# Fitting an antibody to the charged and oily surface of gacD

This site on gacD, a Rho GTPase-activating protein from Dictyostelium discoideum, mixes charged and polar side chains with hydrophobic ones across helices and loops. A binder has to cover the oily patches while giving any polar group it buries a partner to replace water. All structures and binding effects here are computed predictions, not measurements.

The target sequence: APFSSATLSFINIFKIITALKKTNAIETEGLFRVNGNAESVRSLWLMLNNVQEAIPVDGNSSAHDLAGLLKLYLRESKFPLVPLELFTSPAVPATIDEARVFVEEKLPTENVRVLSYLIEYLEQVSLKSSINKMNPIGLGVCFAPNILRSVNTNPSNPQFQVHMTNIQSHCNFITLLIENRLKIF

The starting antibody Fv: VH: EVQLVESGGGVVQPGRSLRLSCSASGFTFSDYAMSWVRQAPGKGLEWVAYISGSGDSTYYPDSVKGRFTISRDNSKNTLFLQMDSLRPEDTGVYFCARDTPYWEALDYFDYWGQGTPVTVSS VL: DIQMTQSPSSLSASVGDRVTITCRASQDISDYLTWYQQTPGKAPKLLIYAASRLQSGVPSRFSGSGSGTDYTFTISSLQPEDIATYYCQQYWSLPWTFGQGTKLQIT

Backbone model:
């Protein structure tokens, strides 16, 4: 079957980002770089899988826990948002034109929709970097391992986290998308 | 409370084998990558093995590659290091170290065990 | 491999002094740097991650700064319990490598 977003849902990305917006997480120092509490993130994950329409946020909801939930959701999707297998020929896009071609011609339309929505939020985060200290390079480092994965990789496999010398081109690609969103999407 | 307790160290002759164990408690073991880090007497720290949360991926520096094998049993919350073809330069204290959850990009060792001594000498 | 060079290799200071330790990486490591404290006979303890972020429960007298290849660890007012060896470690690329350590003593 063609690559499907059946396990990666626009609705779930929307719920998580909506919760991040409701907590005004964009003004939190180190958002996405600072780790959430792992047990709290796991609890939010279980809540996300319920039939509830919105993630409840209250005074106990940490922006870092919601940020961890987004990273965990991308990591746990059965099919990656951007399969590494799409890069074997051609190589990882390094220019705006290469990225635009990749998005238009290689990545399935439903993955493009989710990716575009995610990158739009990351762009918004980077525009507040004077407050949150998260520029596009920093966000690229935080997200590349969870966005760019092999189809056949176990979600618990930290392949790109451990192989940092191989991840630089992947981080650069995400950085490129954040810095040039309107030109690429 | 996070706890990591190493065992299995001892004195062995060069060329022999040892198997170290690390018992983990106080956290969801399978969510975390794990490492072994060693320290020779009076010397600094050296990372010697890494294993992913699922156990599917392992990494080693050249100094031990091919001789050491890291493994884990997530059902028993236990990490292992099989050390074969031991050399005198493998002498040191071996620490079990917890890495970050597998969904995080930033890697650091936030909890360490007390260490277990290994001496390789004739 | 990325080489991590700490300086000084040892130092002595008095209680209340400001102490500074440096760590230089052989290439840009983009703030993927941690600082550990190891008291004699004990396991290392994480103090600082991401070059500048304090681990939970670590006293505020400890701080980290720097970028690129050059990083600094500071104790703003030295306390007797800070007698230890301090290590930096890079997480930018495999293999993970540590600095040689800085032994801190109190006069």
């Amino acid at each position: 079957a063609p690559f499907s977003s059946a396990t990666l849902s626009f609705i779930n990305i929307f719920k998580i980002i909506t919760a991040l917006k409701k907590t005004n997480a964009i003004e939190t120092e180190g958002l996405f770089r600072v780790n959430g509490n792992a047990e709290s993130v796991r609890s939010l994950w279980l809540m996300l899988n319920n039939v509830q329409e919105a993630i409840p946020v209250d005074g106990n909801s940490s922006a870092h826990d919601l940020a961890g939930l987004l990273k965990l959701y991308l990591r746990e999707s059965k099919f990656p948002l951007v399969p590494l297998e799409l890069f074997t020929s051609p190589a990882v896009p390094a220019t705006i034109d290469e990225a635009r071609v990749f998005v238009e011609e290689k990545l399935p339309t439903e993955n493009v929709r989710v990716l575009s929505y995610l990158i739009e939020y990351l762009e918004q985060v980077s525009l507040k970097s004077s407050i949150n200290k998260m520029n596009p390079i920093g966000l690229g480092v935080c997200f590349a391992p969870n966005i760019l994965r092999s189809v056949n990789t176990n979600p618990s496999n930290p392949q790109f986290q451990v192989h940092m010398t191989n991840i630089q081109s992947h981080c650069n690609f995400i950085t490129l998308l954040i810095e040039n969103r309107l030109k690429i999407f | 409370e996070v706890q990591l307790v190493e065992s299995g160290g001892g004195v062995v002759q060069p060329g022999r084998s040892l198997r170290l164990s690390c018992s983990a408690s106080g956290f969801t073991f399978s969510d975390y990558a794990m490492s072994w880090v060693r320290q020779a007497p009076g010397k600094g720290l050296e990372w010697v093995a890494y294993i992913s949360g699922s156990g599917d991926s392992t990494y080693y520096p050249d100094s031990v590659k091919g001789r050491f094998t890291i493994s884990r049993d997530n059902s028993k919350n236990t990490l292992f290091l099989q050390m074969d073809s031991l050399r005198p330069e493998d002498t040191g204290v071996y620490f079990c170290a917890r890495d970050t959850p597998y969904w995080e990009a930033l890697d650091y060792f936030d909890y360490w065990g007390q260490g277990t001594p290994v001496t390789v000498s004739s | 491999d990325i080489q991590m060079t700490q300086s000084p290799s040892s130092l002595s200071a008095s209680v209340g002094d400001r102490v500074t330790i440096t760590c230089r990486a052989s290439q840009d490591i983009s703030d993927y740097l941690t600082w550990y404290q190891q008291t004699p006979g004990k396991a290392p303890k994480l103090l600082i991650y991401a070059a500048s972020r304090l681990q939970s429960g670590v006293p505020s007298r400890f701080s980290g700064s720097g970028s690129g290849t050059d990083y600094t660890f500071t104790i703003s007012s030295l306390q007797p319990e800070d007698i230890a060896t301090y290590y930096c470690q890079q997480y930018w690329s495999l293999p993970w490598t540590f600095g040689q350590g800085t032994k801190l003593q109190i006069t």

H: and L: mark the binder's heavy and light chains, and residues without a prefix belong to gacD. Numbering runs sequentially along each chain, not by an antibody scheme. Each design is built on, and compared with, the best one so far, called the baseline.

## The heavy-chain loops

Q: Is the variant with H:G53D, H:S54Q and H:E104Q a weaker or stronger partner for gacD?

A: Far weaker, the prediction says. In the baseline, H:Glu104 in CDR-H3 rests against Asn35 and forms a salt bridge with Lys71, while H:Gly53 and H:Ser54 only graze Ser156. The variant cannot be placed reliably, so the effect of enlarging the small CDR-H2 residues cannot be separated from that of replacing the glutamate.

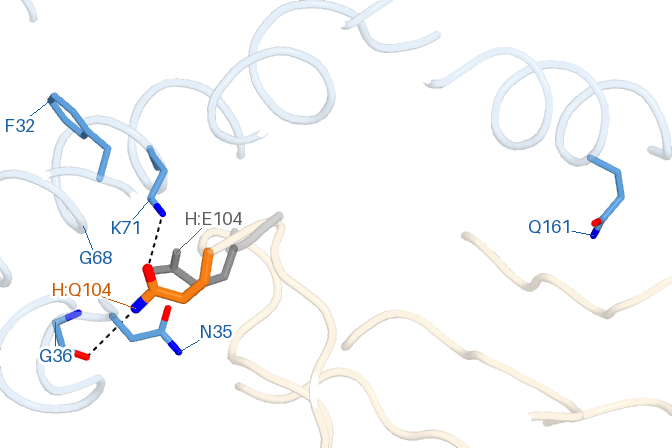
H:E104Q, with the old side chain gray, the new one orange, and target residues including Asn35, Gly36 and Lys71 blue. Throughout, dashed lines are the polar contacts of just the one model drawn; the text goes by what most predictions agree on, which may be fewer bonds.

Q: How does predicted affinity change with H:D31Q, H:Y50I, H:W103S and H:D107S?

A: Predicted affinity falls sharply, and no dependable binding arrangement emerges. Beforehand, H:Trp103 lies against Ala38, Val41, Lys71 and Leu72, H:Asp31 pairs with Arg42, H:Tyr50 meets Pro158, and H:Asp107 has no lasting partner. Serine cannot fill the space of an indole ring, which makes the tryptophan a plausible, though unisolated, cause.

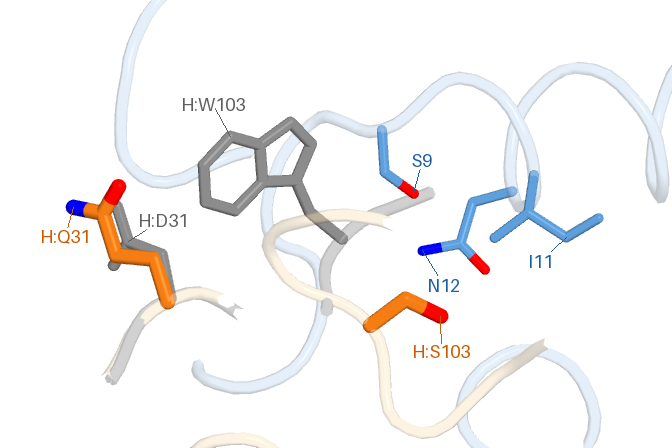
H:W103S and H:D31Q, with the old binder laid onto the new pose and target residues Ser9, Ile11 and Asn12 drawn.

## Where CDR-H3 meets the light chain

Q: Would H:A105G, H:D107Y, L:R53S, L:S93N and L:L94Y be worth keeping for binding?

A: Yes, predicted binding improves, and this design becomes the baseline. L:Tyr94 reaches Ile167, where leucine had no regular contact. L:Asn93 hydrogen-bonds to Gln168, whereas serine leaned on Met164. H:Gly105 loosens alanine's contact with Cys142, H:Tyr107 skims Pro145 and Ile167, and L:Ser53 gives up arginine's contacts with Glu29 and Val34.

The whole binder also shifts. H:Asp56 gains a salt bridge to Arg75 and H:Tyr59 settles on Met164 and Ile167, while H:Tyr102 leaves Leu72. Aromatic cover for the Met164 and Ile167 patch may help, but no single mutation can claim the gain.

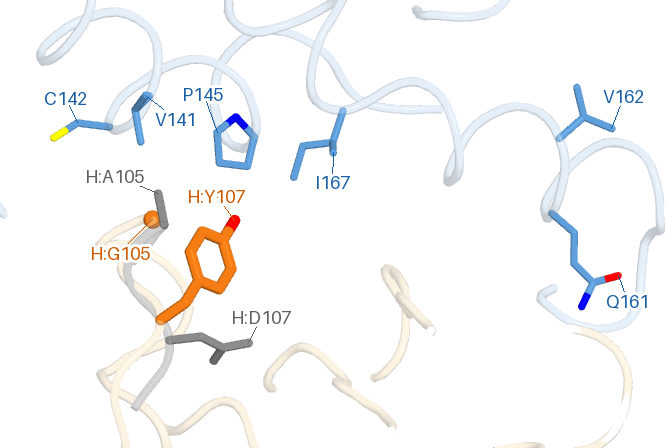
H:A105G and H:D107Y, with target residues including Val141, Cys142, Pro145 and Ile167.

Q: Do H:W103D, H:E104D and L:Y32I make this a better binder?

A: No, a far worse one in the prediction, with no trustworthy placement. In the baseline, H:Trp103 covers Ala38, Val41, Gly68 and Leu72, and H:Glu104 reaches Lys71 and the Gly36 backbone. L:Tyr32 sits against Arg33, Gly138 and Cys142 and hydrogen-bonds to the Gly138 backbone. An acid probably suits the tryptophan's nonpolar site poorly, though the shorter H:Asp104 and the missing tyrosine ring could also contribute.

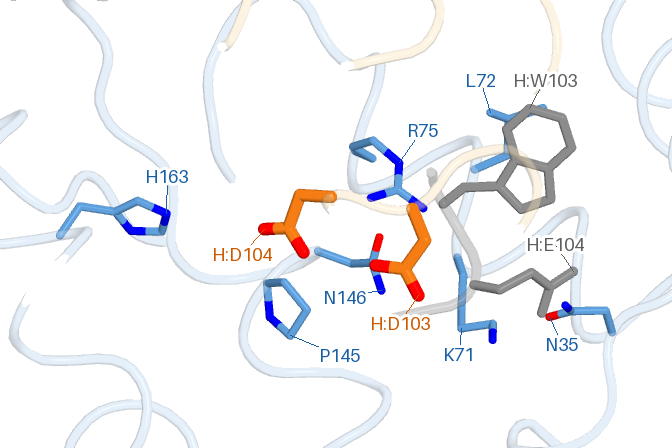
H:W103D and H:E104D, with target residues including Asn35, Lys71, Leu72 and Asn146.

## CDR-H2 and Arg75

Q: Is the variant with H:S57E, H:Y107S and L:N93S a weaker or stronger partner?

A: Slightly weaker, as modelled, so the baseline stands. H:Glu57 turns serine's glancing contact with Arg75 into a salt bridge, L:Ser93 keeps the hydrogen bond to Gln168, and H:Ser107 drops tyrosine's faint contacts. Elsewhere, H:Thr58 gains a bond to Gln161 and H:Glu104 loses its bond to Gly36. These exchanges do not clearly explain the dip.

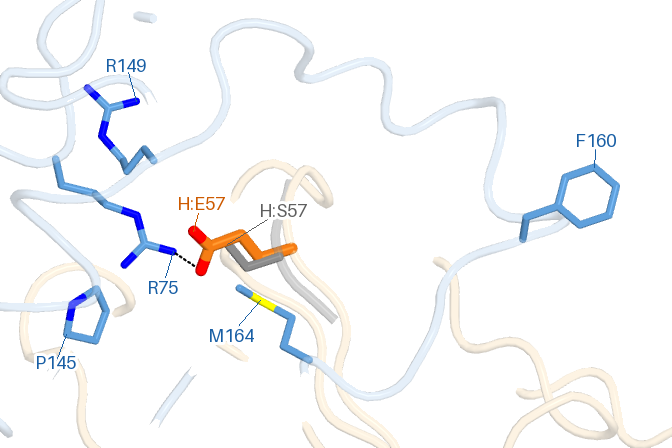
H:S57E, with target residues including Arg75, Arg149, Phe160 and Met164.

Q: What happens to predicted affinity with H:S30D, H:S57E, L:S30N, L:S53R and L:N93S?

A: Predicted affinity rises slightly, and all these mutations carry forward. H:Glu57 again pairs with Arg75 and now also touches Val162. The restored L:Arg53 reaches Val34, and L:Asn30 adds a hydrogen bond to Asn135. L:Ser93 still bonds to Gln168, while H:Asp30, like the serine before it, has no regular partner. Since H:S57E and L:N93S also appear in the previous design, the different outcome presumably comes from the mutations accompanying them.

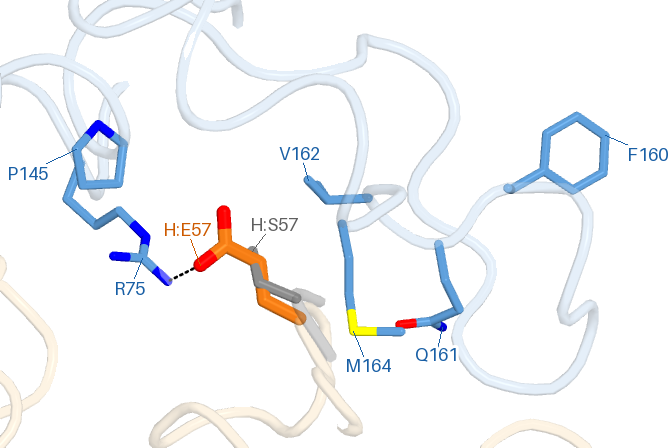
H:S57E, with target residues including Arg75, Gln161 and Val162.

## Around Arg33 and Pro145

Q: If H:Y107S and L:A50D were adopted, would they be worth keeping?

A: Not especially; computed binding barely changes, and the baseline stays. L:Asp50 forms a salt bridge with Arg33, which alanine only brushes, and H:Ser107 loses a faint touch on Pro145. Meanwhile, other contacts rearrange, with H:Asp56 losing Arg75 and H:Tyr59 losing Ile167. The gains and losses may simply cancel.

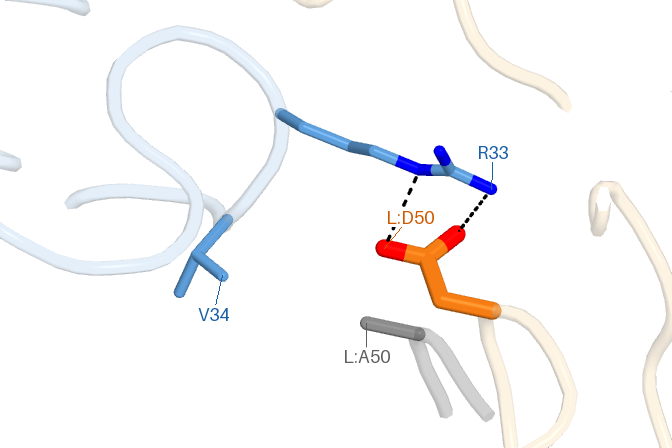
L:A50D, with target residues Arg33 and Val34.

Q: Do H:A33T and H:Y107S make the antibody a better binder?

A: No, it is predicted to be about the same, and neither is adopted. Neither H:Ala33 nor its threonine replacement engages gacD consistently, and H:Ser107 again gives up only the brush with Pro145. Both positions appear peripheral, although some contacts reshuffle elsewhere.

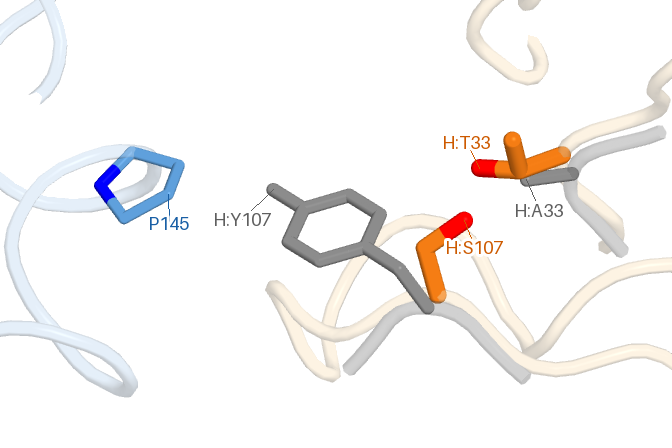
H:Y107S and H:A33T, with target residue Pro145.

## The tip of CDR-H3

Q: Is the variant with H:E57Q, H:W103I, H:L106S, L:R53S and L:Y94L a weaker or stronger partner?

A: Much weaker by prediction, with no convincing bound arrangement. The mutations remove the charge that H:Glu57 offers Arg75 and shrink several packing residues: H:Trp103 in its nonpolar site, H:Leu106 on Arg33 and Val34, L:Arg53 on Val34, and L:Tyr94 on Met164 and Ile167. Isoleucine is hydrophobic but may be too small to stand in for tryptophan. With so much changed, that remains an inference.

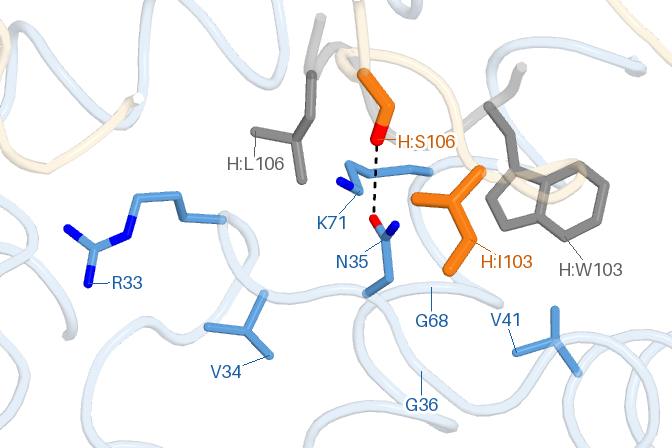
H:W103I and H:L106S, with target residues including Arg33, Val34, Val41 and Lys71.

Q: How does predicted affinity respond to H:Y102R, H:Y107R and L:W92Y?

A: Predicted affinity falls. H:Tyr102 lies along Arg75 and Glu76 and hydrogen-bonds to both, to Arg75 through its backbone. Arginine instead forms a salt bridge with Glu76 and touches Phe3. L:Tyr92 retains tryptophan's contacts with Ile137 and Val141 but loses Gly138, and H:Arg107 finds no stable partner. H:Glu104 also loses hydrogen bonds, so the new charge pair probably does not repay a poorer overall fit.

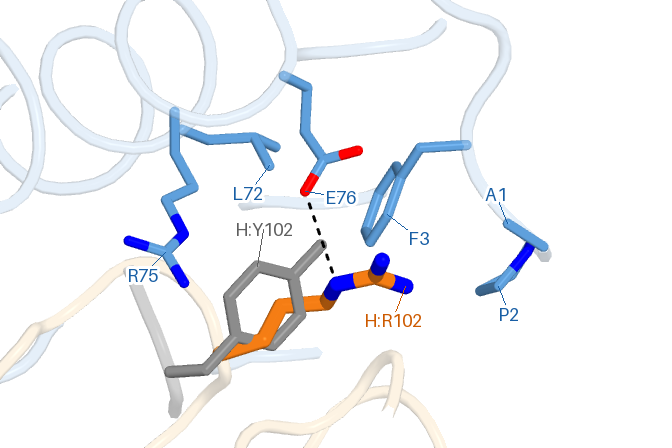
H:Y102R, with target residues including Phe3, Leu72, Arg75 and Glu76.

## The light chain along Arg33 and Val34

Q: Would H:T28K, H:D30S, H:Y107S, L:N30S and L:A50S be worth keeping?

A: Yes, modelled binding improves slightly, making this the new baseline. L:Ser50 hydrogen-bonds to Arg33, where alanine made little contact. L:Ser30 keeps its backbone bond to Arg33 but loses Asn135, and H:Ser30 and H:Ser107 have no persistent contacts. H:Lys28 puts a positive charge near Arg42, which threonine merely grazed, and that would normally be unfavorable. The hydroxyl beside Arg33 is a plausible benefit, but it is not tested alone.

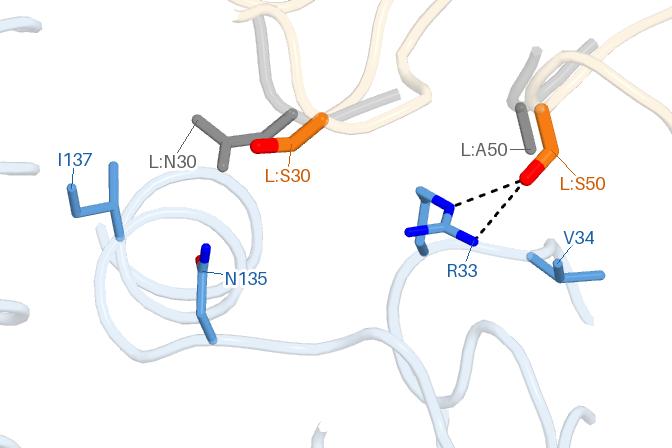
L:N30S and L:A50S, with target residues Arg33, Val34, Asn135 and Ile137.

Q: Does L:S50Q make this a better binder?

A: No, it is predicted to be a worse one, so serine stays. Glutamine bonds to the backbone of Arg33, replacing serine's hydrogen bond, and presses against Arg33 and Val34. Across the interface, CDR-H2 rearranges its bonds around Gln161 and Val162, and H:Trp47 loses Met164. Here a lone mutation accounts for the result, perhaps because its longer side chain nudges the whole Fv.

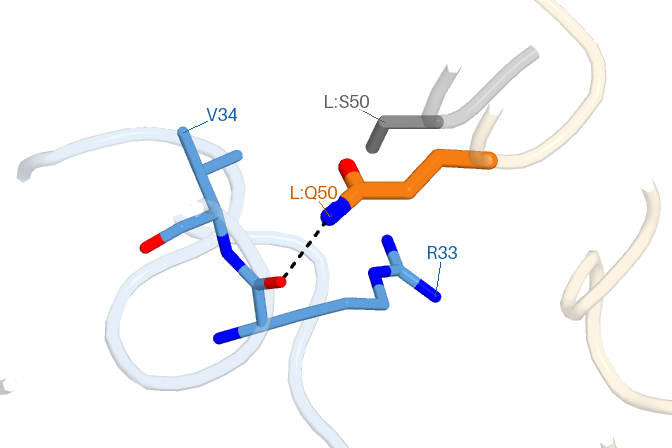
L:S50Q, with target residues Arg33 and Val34.

## Polar contacts at Gln168 and Lys71

Q: Is the variant with H:K28T and L:S93V a weaker or stronger partner?

A: Slightly weaker, the prediction suggests. H:Thr28 removes the like charge beside Arg42 and makes no lasting contact. L:Val93 rests on Gln168 but cannot supply serine's hydrogen bond. That exchange may cost a little when no wider packing compensates, though the two mutations are not separated.

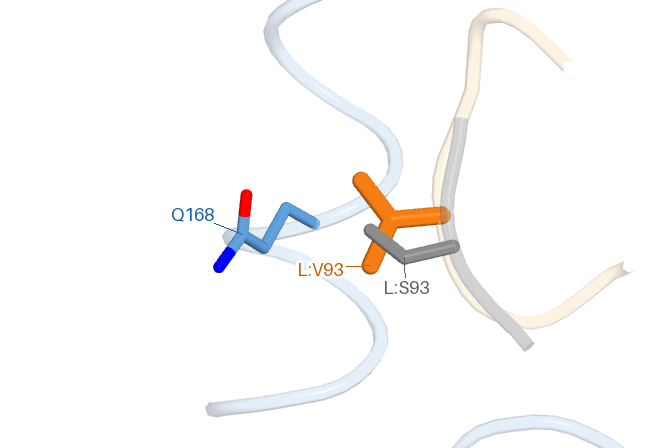
L:S93V, with target residue Gln168.

Q: What do H:E104N, L:Y49H and L:S93Y do to predicted affinity?

A: Predicted affinity holds roughly steady, and the baseline is retained. H:Asn104 lacks glutamate's salt bridge but hydrogen-bonds to Asn35 and Lys71, suggesting that a neutral polar residue can serve here. L:Tyr93 trades the Gln168 hydrogen bond for packing against Val141, Gln168 and Cys171. L:His49 skims Val34 as tyrosine does, and L:Ser50 loses its bond to Arg33. Offsetting effects remain possible.

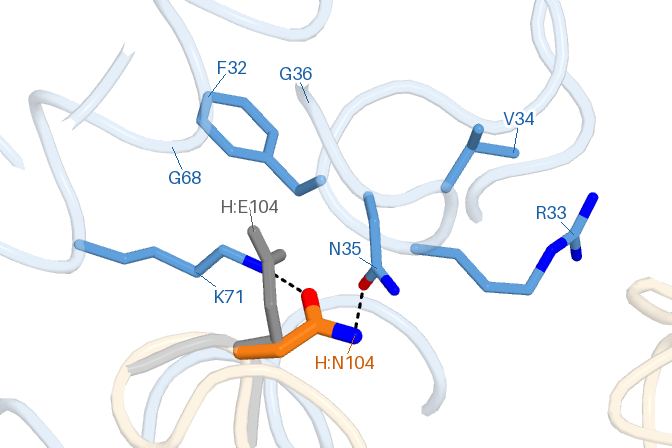
H:E104N, with target residues including Asn35, Gly36 and Lys71.

## The whole interface

The best design overall differs from the start by H:T28K, H:S57E, H:A105G, H:D107S, L:A50S and L:L94Y. It is predicted to bind far better than the starting antibody, with a confidently modelled interface.

Its sequence: VH: EVQLVESGGGVVQPGRSLRLSCSASGFKFSDYAMSWVRQAPGKGLEWVAYISGSGDETYYPDSVKGRFTISRDNSKNTLFLQMDSLRPEDTGVYFCARDTPYWEGLSYFDYWGQGTPVTVSS VL: DIQMTQSPSSLSASVGDRVTITCRASQDISDYLTWYQQTPGKAPKLLIYSASRLQSGVPSRFSGSGSGTDYTFTISSLQPEDIATYYCQQYWSYPWTFGQGTKLQIT

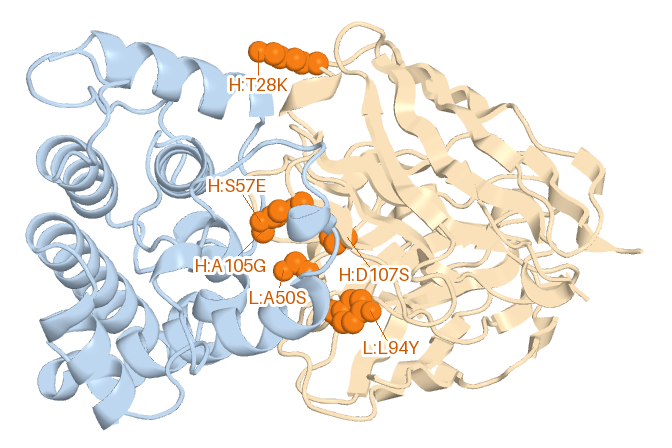
The whole final complex, with gacD pale blue, the binder pale orange, and side chains that differ from the start as orange spheres.

The predictions favor a CDR-H3 with a large aromatic, H:Trp103, over Ala38, Val41, Gly68 and Leu72. Beside it they favor H:Tyr102 along Arg75 and Glu76, and a polar partner for Lys71, with H:Glu104 retained and asparagine apparently tolerated. Around this core, acids meet arginines: H:Asp31 pairs with Arg42, and H:Asp56 and H:Glu57 with Arg75. Further aromatics cover the nonpolar patches, with L:Tyr32 and L:Trp92 around Gly138 and Val141, and H:Tyr59 and L:Tyr94 on Met164. Small hydrogen-bonding residues, L:Ser50 and L:Ser93, suit Arg33 and Gln168.

The predictions argue against glutamine in place of L:Ser50. They also warn against replacing H:Trp103 or H:Tyr102, although those losses always come alongside other mutations. An added salt bridge does not reliably improve predicted binding on this surface, so each one is best judged together with the packing and hydrogen bonds that change around it.